# Mutating a minibinder against a class I SAM-dependent methyltransferase

The target was a class I SAM-dependent methyltransferase from Gammaproteobacteria, possibly a single domain of the full protein. The site was a mostly helical surface of aliphatic and aromatic side chains, with arginines along its edge.

Target sequence: MVGTEIDIDQMNEKTPYSGSENLEIMKEAVNYNRFLRYLVAKHATNRSKILDFGAGIGTFSDSVPIPIDRISCVEPDQVARTTLAERGYTVFESAGQLTRSTYSYVFSLNVLEHIEDHEAVVAQLYEAIEPGGRIYLYLPAFNHIRTSMDDLVGHHRRYTRSQLIVLVSQAGFTHEDSGYTDFLGYFATWMIKLMEKLQRQPTGVVNKRLLIAYDRFAFPVSQVLSLIFKRVVGKNVYIVARK

Starting minibinder, 94 residues in four helices: DKDKDKDKDGKDIKKLTYNFLLSVKKLFEGDENKDPEEQKEKLKENAFKLAKLNGLDEKQVDKQVDKIVESKDKDKDERKDFIDFLEIILAALK

Predicted complex (target, then binder):
Amino acid sequence: MVGTEIDIDQMNEKTPYSGSENLEIMKEAVNYNRFLRYLVAKHATNRSKILDFGAGIGTFSDSVPIPIDRISCVEPDQVARTTLAERGYTVFESAGQLTRSTYSYVFSLNVLEHIEDHEAVVAQLYEAIEPGGRIYLYLPAFNHIRTSMDDLVGHHRRYTRSQLIVLVSQAGFTHEDSGYTDFLGYFATWMIKLMEKLQRQPTGVVNKRLLIAYDRFAFPVSQVLSLIFKRVVGKNVYIVARK
Amino acid sequence: DKDKDKDKDGKDIKKLTYNFLLSVKKLFEGDENKDPEEQKEKLKENAFKLAKLNGLDEKQVDKQVDKIVESKDKDKDERKDFIDFLEIILAALK
Repeated sequence: MVGTEIDIDQMNEKTPYSGSENLEIMKEAVNYNRFLRYLVAKHATNRSKILDFGAGIGTFSDSVPIPIDRISCVEPDQVARTTLAERGYTVFESAGQLTRSTYSYVFSLNVLEHIEDHEAVVAQLYEAIEPGGRIYLYLPAFNHIRTSMDDLVGHHRRYTRSQLIVLVSQAGFTHEDSGYTDFLGYFATWMIKLMEKLQRQPTGVVNKRLLIAYDRFAFPVSQVLSLIFKRVVGKNVYIVARK
Repeated sequence: DKDKDKDKDGKDIKKLTYNFLLSVKKLFEGDENKDPEEQKEKLKENAFKLAKLNGLDEKQVDKQVDKIVESKDKDKDERKDFIDFLEIILAALK
């Protein structure tokens, strides 16, 4: 999945690290990507029609255990849409193009924080979901751990659990489950913010060695702590809600 | 009496989190003189004590601890980077 927490919108011949380089480095986050695939698939069982909102090239739609012709994708990037169409997905540019009451399950990973009018988009997704259908959102948590990377990749906001509950409830959803994930990631991001304040770290560059070390060793430990501190803090927040 | 219970729960959570993370650090540092199964069982014990305060299923914690143990034998330099990170967290939890 193309992460919204990395610089993916720039290629620059004067910078050794570009948005596409950061995307390639994120592929090395094997445990994180496996966790996201698990989350997507967890709610996808026995669903008639599924939407991946902000699909990128379909990395996480691959985890959905239904025929590809029952999976739709929304993706504003034309190159990514061409890739999705070639793979057999039904593809749209925006949520405004979706037919009412069509999807039994909608999932969206690291997308909504890039959208200025996120309330309008959530309302459009609500209309596209059939009665009894579900939405799953996975997003960056807590504005107070915002770093320069958030600015660089165009994040309008980070979310609390309470803010997500209000957001989906105002659109008409009934909240079913929510919580924070990546407990240690909260503290690691806070440390990055502190280091940026002290002017010790270059902005917008993903350190490959630290990413891999975190994913390999810290993420499994963080998963134990996230089970325990689900309602307290984490680097990310999720919500499951029903129409 | 309720305020005292909340303060004790807060201290218990902090201490148990410290003990859990310390046992992760010790597992990853290794000790040629210690039984690897004993280190694994200590990690499970600390993880379960911490989870018990939150009413979590012991079986869920066991699965996640197994994933931590599986990571132990990965890249030595990257493991050292994680140990250094844990030292910072442990110092903050004192």

All structures and binding outcomes here were predicted by computation, and none was measured in an experiment. Each trial added mutations to the running best and was compared with it.

## Trial 1: E78L

Predicted binding improved with E78L. In binder helix 4, E78 had touched target I212, A213 and F217 and formed a salt bridge with R216. Leucine gave up the bridge and lay against target R209, A213 and F217, while binder F82 lost contact with target V221. A nonpolar side chain probably suited this largely greasy patch better than a carboxylate, which is costly to strip of water. E78L was carried forward.

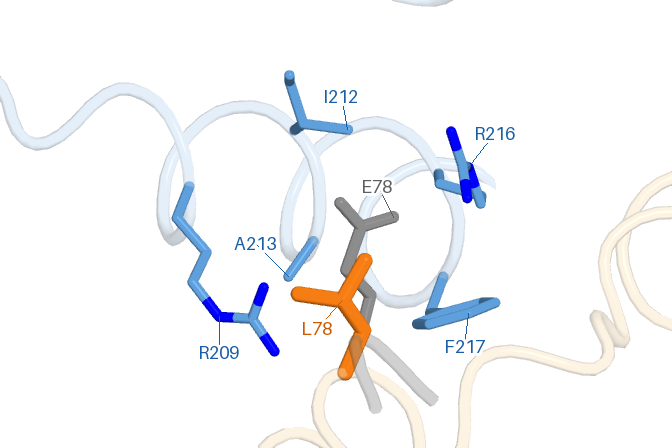
E78L with target R209, I212, A213, R216 and F217, showing the old side chain in gray, the new one in orange and target residues in blue. Only one of the repeated predictions is pictured each time, with dashes for its possible hydrogen bonds; the text counts only contacts that most of the models share.

## Trial 2: S71Q+D73G+I89V

As far as modelled binding went, S71Q+D73G+I89V was neutral. In binder helix 3, glutamine reached target R216 and F217, which serine had only grazed, and binder D75 also met F217. In helix 4, the shorter V89 merely brushed target L184 and F187, whereas isoleucine had rested on F187 and M191. Binder loop position 73 had no lasting contact either way. A gain and a loss may have cancelled, and nothing was kept.

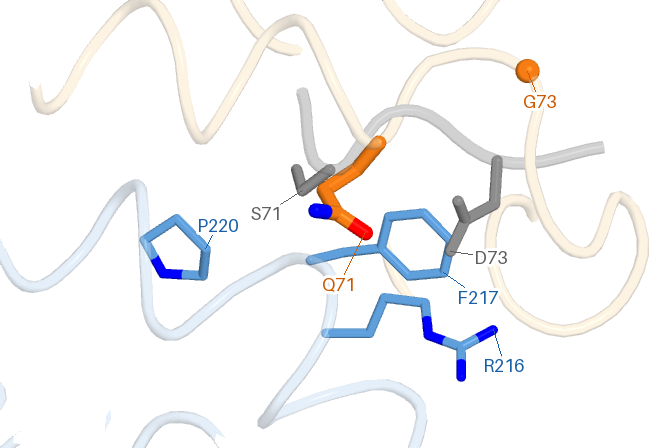
S71Q and D73G with target R216, F217 and P220.

## Trial 3: F20L

Against the running best, the F20L variant was predicted to bind far more weakly. F20, in binder helix 1, had spanned target V221, V224 and L225. The variant could not be placed reliably, so its contacts were unknown. Since leucine is also hydrophobic, the size and shape of the ring probably mattered. F20 stayed.

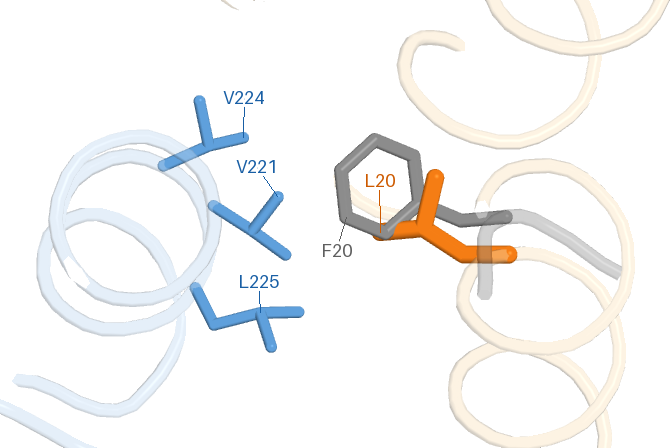
F20L with target V221, V224 and L225.

## Trial 4: D1E+V65F+I89F

The D1E+V65F+I89F variant was a worse predicted binder than the running best and was dropped. Binder F89 added target L184 to the existing F187 and M191 contacts. Position 65 in binder helix 3 still only skimmed target V224, and position 1 stayed unengaged. Binder K67 and F82 also picked up target P220 and V221, respectively. These added contacts did not explain the decline.

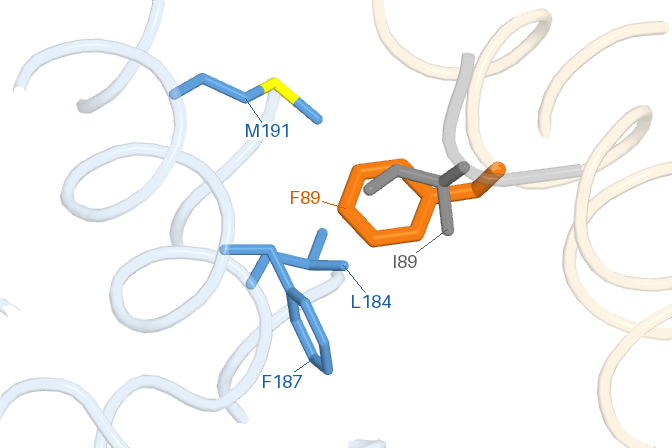
I89F with target L184, F187 and M191.

## Trial 5: D1G

Computed affinity with D1G showed no real departure from the running best. Neither aspartate nor glycine at the binder's N-terminus held a contact with the target, which probably explained the indifference. The mutation was not kept.

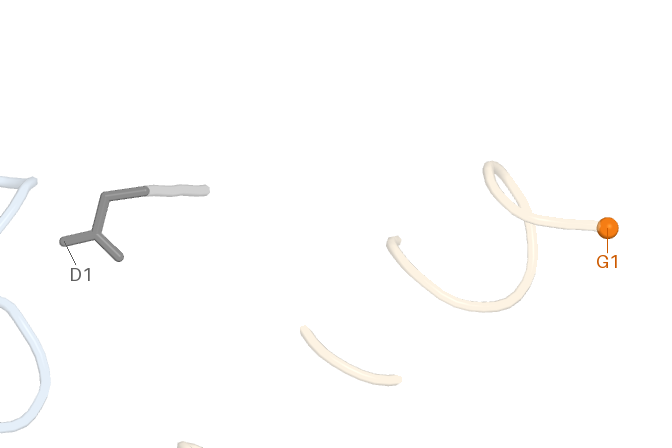
D1G, with the old binder overlaid on the new pose and no target residue near enough to draw.

## Trial 6: Q64Y

Relative to the running best, Q64Y gave a roughly equivalent predicted binder. In binder helix 3, glutamine had touched target V224. Tyrosine extended this to Q223 and L227, and binder K67 gained target P220. The wider footprint brought no evident benefit, so Q64 remained.

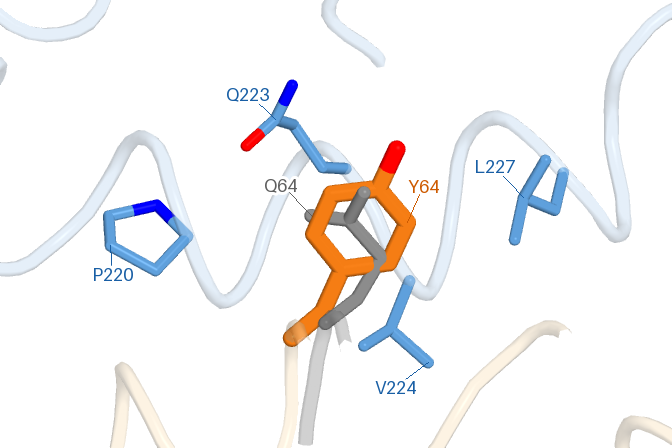
Q64Y with target P220, Q223, V224 and L227.

## Trial 7: L21W+F82Y

Predicted binding worsened sharply with L21W+F82Y, and both were discarded. L21 in binder helix 1 had leaned on target L225, and F82 in helix 4 on target F217 and A218. No dependable arrangement emerged for the variant. Tryptophan may have been too bulky, or the tyrosine hydroxyl poorly suited to nonpolar surroundings, but the trial could not separate the two.

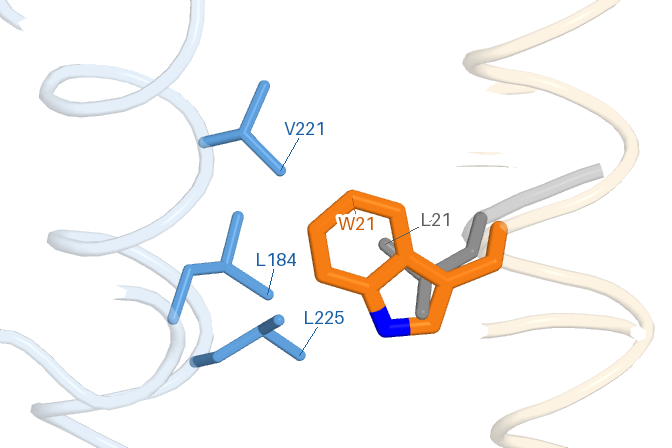
L21W, with the variant overlaid on the earlier design's pose, beside target L184, V221 and L225.

## Trial 8: R79Y+F82V

For modelled binding, R79Y+F82V was strongly detrimental and was not kept. Both original residues in binder helix 4 had contacted target F217, with F82 also reaching target A218. The variant's placement was too uncertain to read. Valine may have left a gap where the ring had been. A need for phenylalanine would fit trial 7 too, although each trial included another mutation.

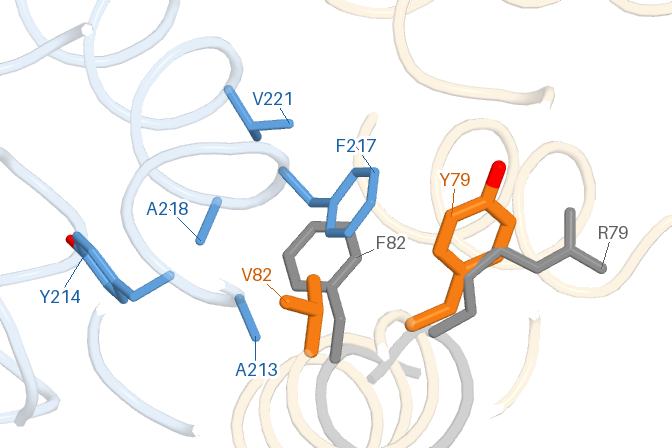
F82V and R79Y with target A213, Y214, F217, A218 and V221.

## Trial 9: D1G+D73G+R79M

The D1G+D73G+R79M variant and the running best were expected to bind about equally, so the latter stood. Binder M79 lay against target F217 as arginine had, binder F82 regained target V221, and binder positions 1 and 73 stayed out of steady contact. The arginine's charge therefore seemed dispensable, perhaps because the aliphatic part of the side chain supplied the contact.

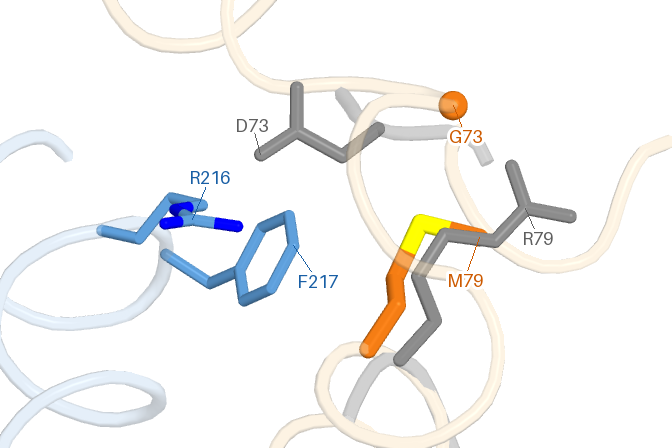
R79M and D73G with target R216 and F217.

## Trial 10: I13L+R79Q+A92I

The I13L+R79Q+A92I variant was a better predicted binder and became the running best. Position 13 in binder helix 1 kept target F229, position 79 kept target F217, and position 92 in helix 4 had no stable target contact before or after. The unchanged partners left the gain unexplained. Leucine's greater helix propensity or less positive charge near the target's arginines might have helped, but no mutation was tested alone.

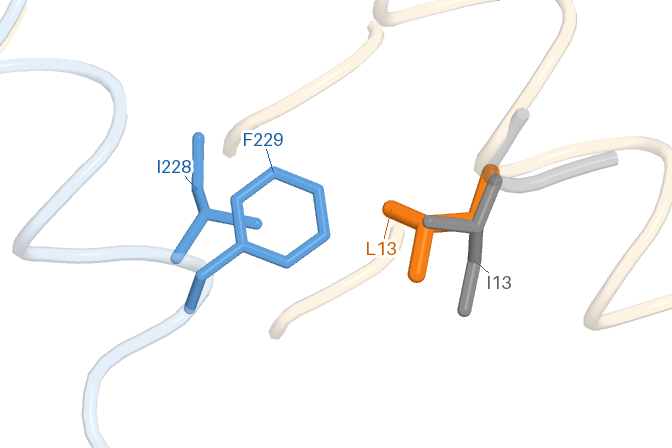
I13L with target I228 and F229.

## Trial 11: F20T+N54W+K74F

Computed affinity with F20T+N54W+K74F declined steeply from the running best, and the set was dropped. Binder F20 had covered target V221, V224 and L225, N54 in helix 2 had met target I228, and loop residue K74 had grazed target F217. The variant gave no trustworthy complex. Losing the F20 ring was a plausible cause given trial 3, though the new aromatics may have contributed.

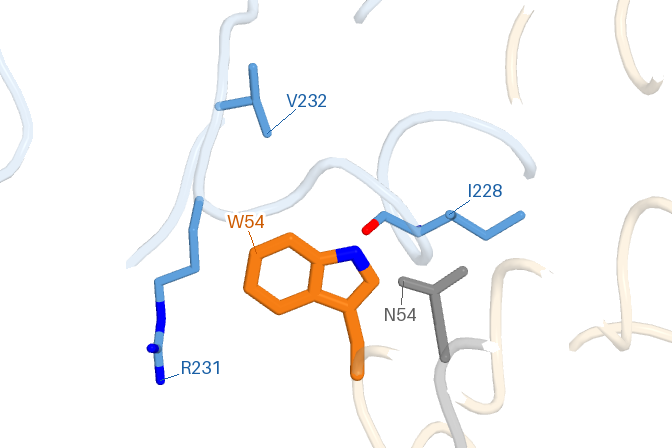
N54W with target I228, R231 and V232.

## Trial 12: L21Y+F28L+S71E

Relative to the running best, L21Y+F28L+S71E made a far poorer predicted binder and was rejected. Binder L21 had contacted target L225, while F28 in helix 1 and S71 in helix 3 both bordered target F217. The new contacts could not be established. Crowding by tyrosine, loss of the phenylalanine ring and a charge beside a nonpolar surface were all possible causes.

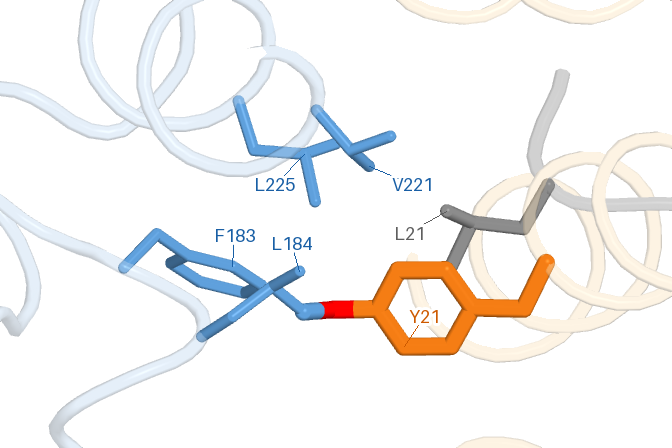
L21Y with target F183, L184, V221 and L225.

## Trial 13: Q64E+D77E

Predicted binding held with Q64E+D77E. Binder E64 touched target V224 just as glutamine had. In binder helix 4, D77 had made a backbone hydrogen bond to target R209, whereas E77 formed a salt bridge with it. Water competes for such polar partners, which may have made this an even trade. Neither mutation was kept.

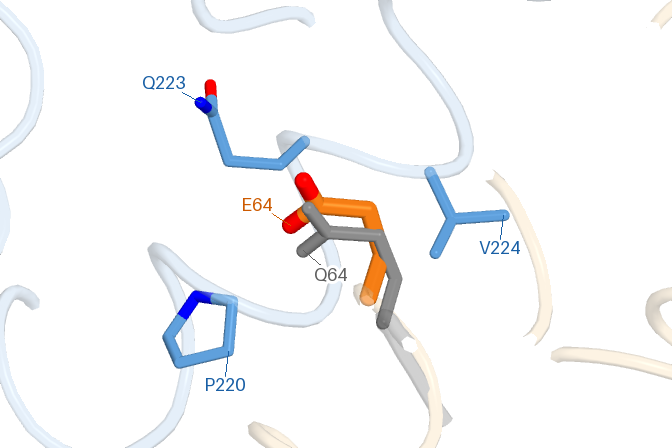
Q64E with target P220, Q223 and V224.

## Trial 14: D77A

In terms of modelled binding, D77A was neutral and was not adopted. Alanine preserved the backbone hydrogen bond to target R209, an interaction that needed no carboxylate. Together with trial 13, this suggested that the side chain at binder position 77 mattered little.

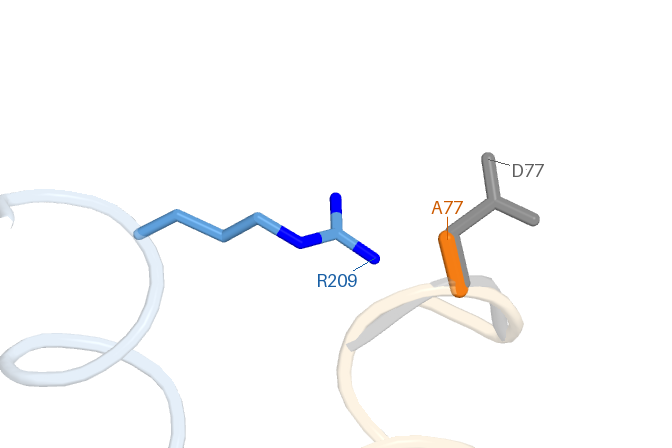
D77A with target R209.

## Trial 15: K67F+S71Q

Set against the running best, the K67F+S71Q variant was predicted to bind more tightly, and both mutations were carried forward. In binder helix 3, K67 had scarcely reached target P220, whereas F67 settled against P220 and N31. Binder Q71 maintained contact with target F217, which binder D75 gained and L78 lost. Aromatic rings stack well on proline, making F67 an appealing explanation. Still, it was never tested alone, and the earlier neutral result with S71Q had also involved other mutations.

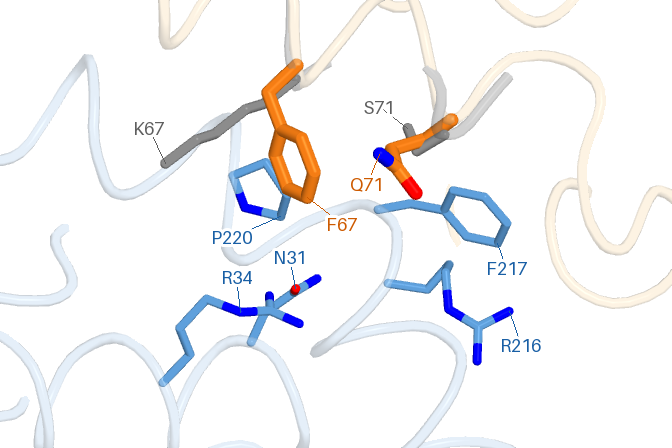
S71Q and K67F with target N31, R34, R216, F217 and P220.

## Trial 16: N54L+I68K+F85L

The N54L+I68K+F85L variant was a much worse predicted binder than the running best and was set aside. Binder N54 had touched target I228, I68 in helix 3 had sat on target P220 and V221, and F85 in helix 4 had nestled among target L184, A188, M191, Y214 and A218. No reliable binding mode was found for the variant. Burying a lysine or shrinking the well-surrounded phenylalanine could each have been costly, and N54L could not be excluded.

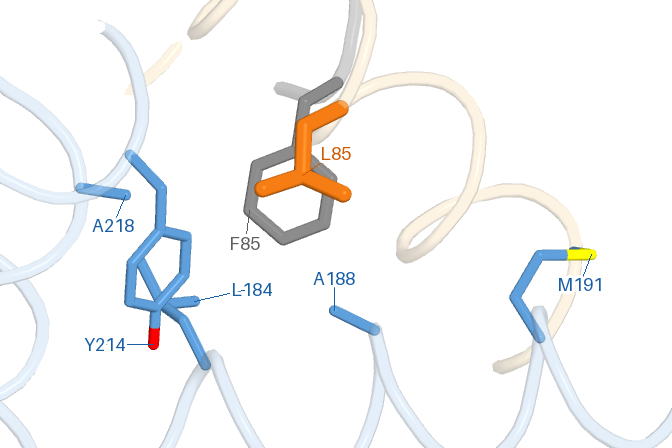
F85L with target L184, A188, M191, Y214 and A218.

## Trial 17: F20I+V61F+K74F

Computed affinity with F20I+V61F+K74F fell far below the running best, which stayed in place. Binder I20 retained target L225 but lost V221 and V224. In binder helix 3, F61 engaged target V224, L227 and I228, where valine had only brushed V224 and L227. Loop residue F74 turned a glancing contact with target F217 into fuller ones with I212, R216 and F217.

Elsewhere, binder L56 gained target I228 and binder L78 regained F217, while binder Q64 and D75 lost target Q223 and F217, respectively. As in trials 3 and 11, the missing F20 ring was a likely contributor, and the new aromatic contacts did not rescue the variant.

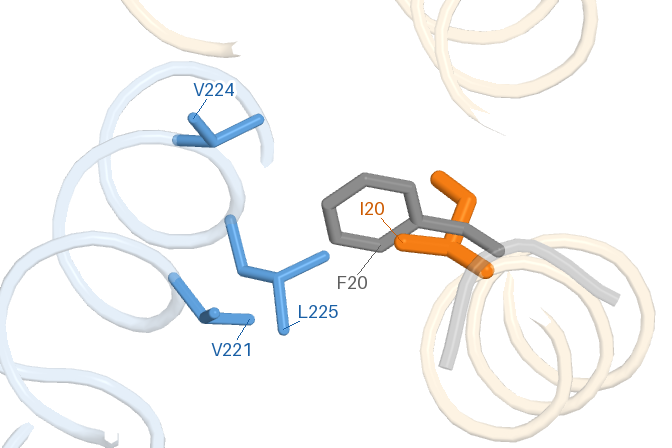
F20I with target V221, V224 and L225.

## The final design

The overall best came from trial 15 and carried I13L+K67F+S71Q+E78L+R79Q+A92I. It was predicted to bind far better than the starting design, with a confidently modelled interface.

Final sequence: DKDKDKDKDGKDLKKLTYNFLLSVKKLFEGDENKDPEEQKEKLKENAFKLAKLNGLDEKQVDKQVDFIVEQKDKDKDLQKDFIDFLEIILAILK

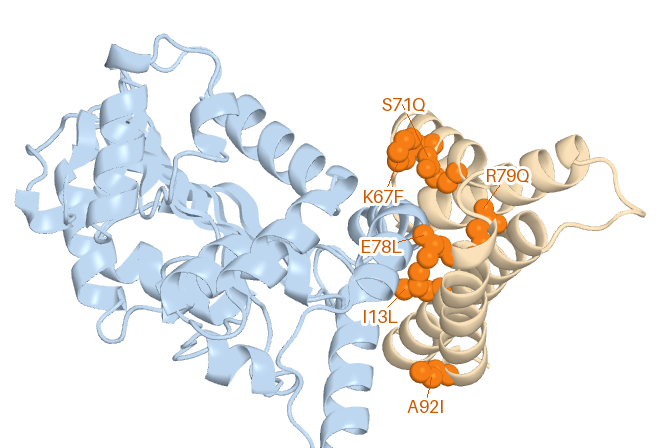
The whole final complex, with the target in pale blue, the binder in pale orange and side chains that differ from the start as orange spheres.

## What this target wanted from a binder

The predictions favored closely fitted hydrophobic side chains along the target stretch from F217 to F229 and the neighboring L184, F187, A188 and M191. The clearest evidence came from single mutations: phenylalanine was preferred to leucine at binder position 20, and leucine to glutamate at 78, even at the cost of a salt bridge.

Evidence from combined mutations supported keeping binder F28, F82 and F85 as phenylalanines and L21, I68 and I89 as aliphatic residues. Binder F67 with Q71 was favored as a set, as was L13 with Q79 and I92. At the polar edge, binder D77 and D81 paired with target R209 and binder D75 with target R216, although D75 and D81 were never varied. Binder positions 1, 64, 73 and 77 tolerated the substitutions tried.

The predictions argued most directly against shrinking binder F20 and, less certainly, against altering the other interface phenylalanines, placing large aromatics at 21 or putting a charge at 68. Extra contacts alone did not ensure better predicted binding, and every improvement left the central hydrophobic residues intact.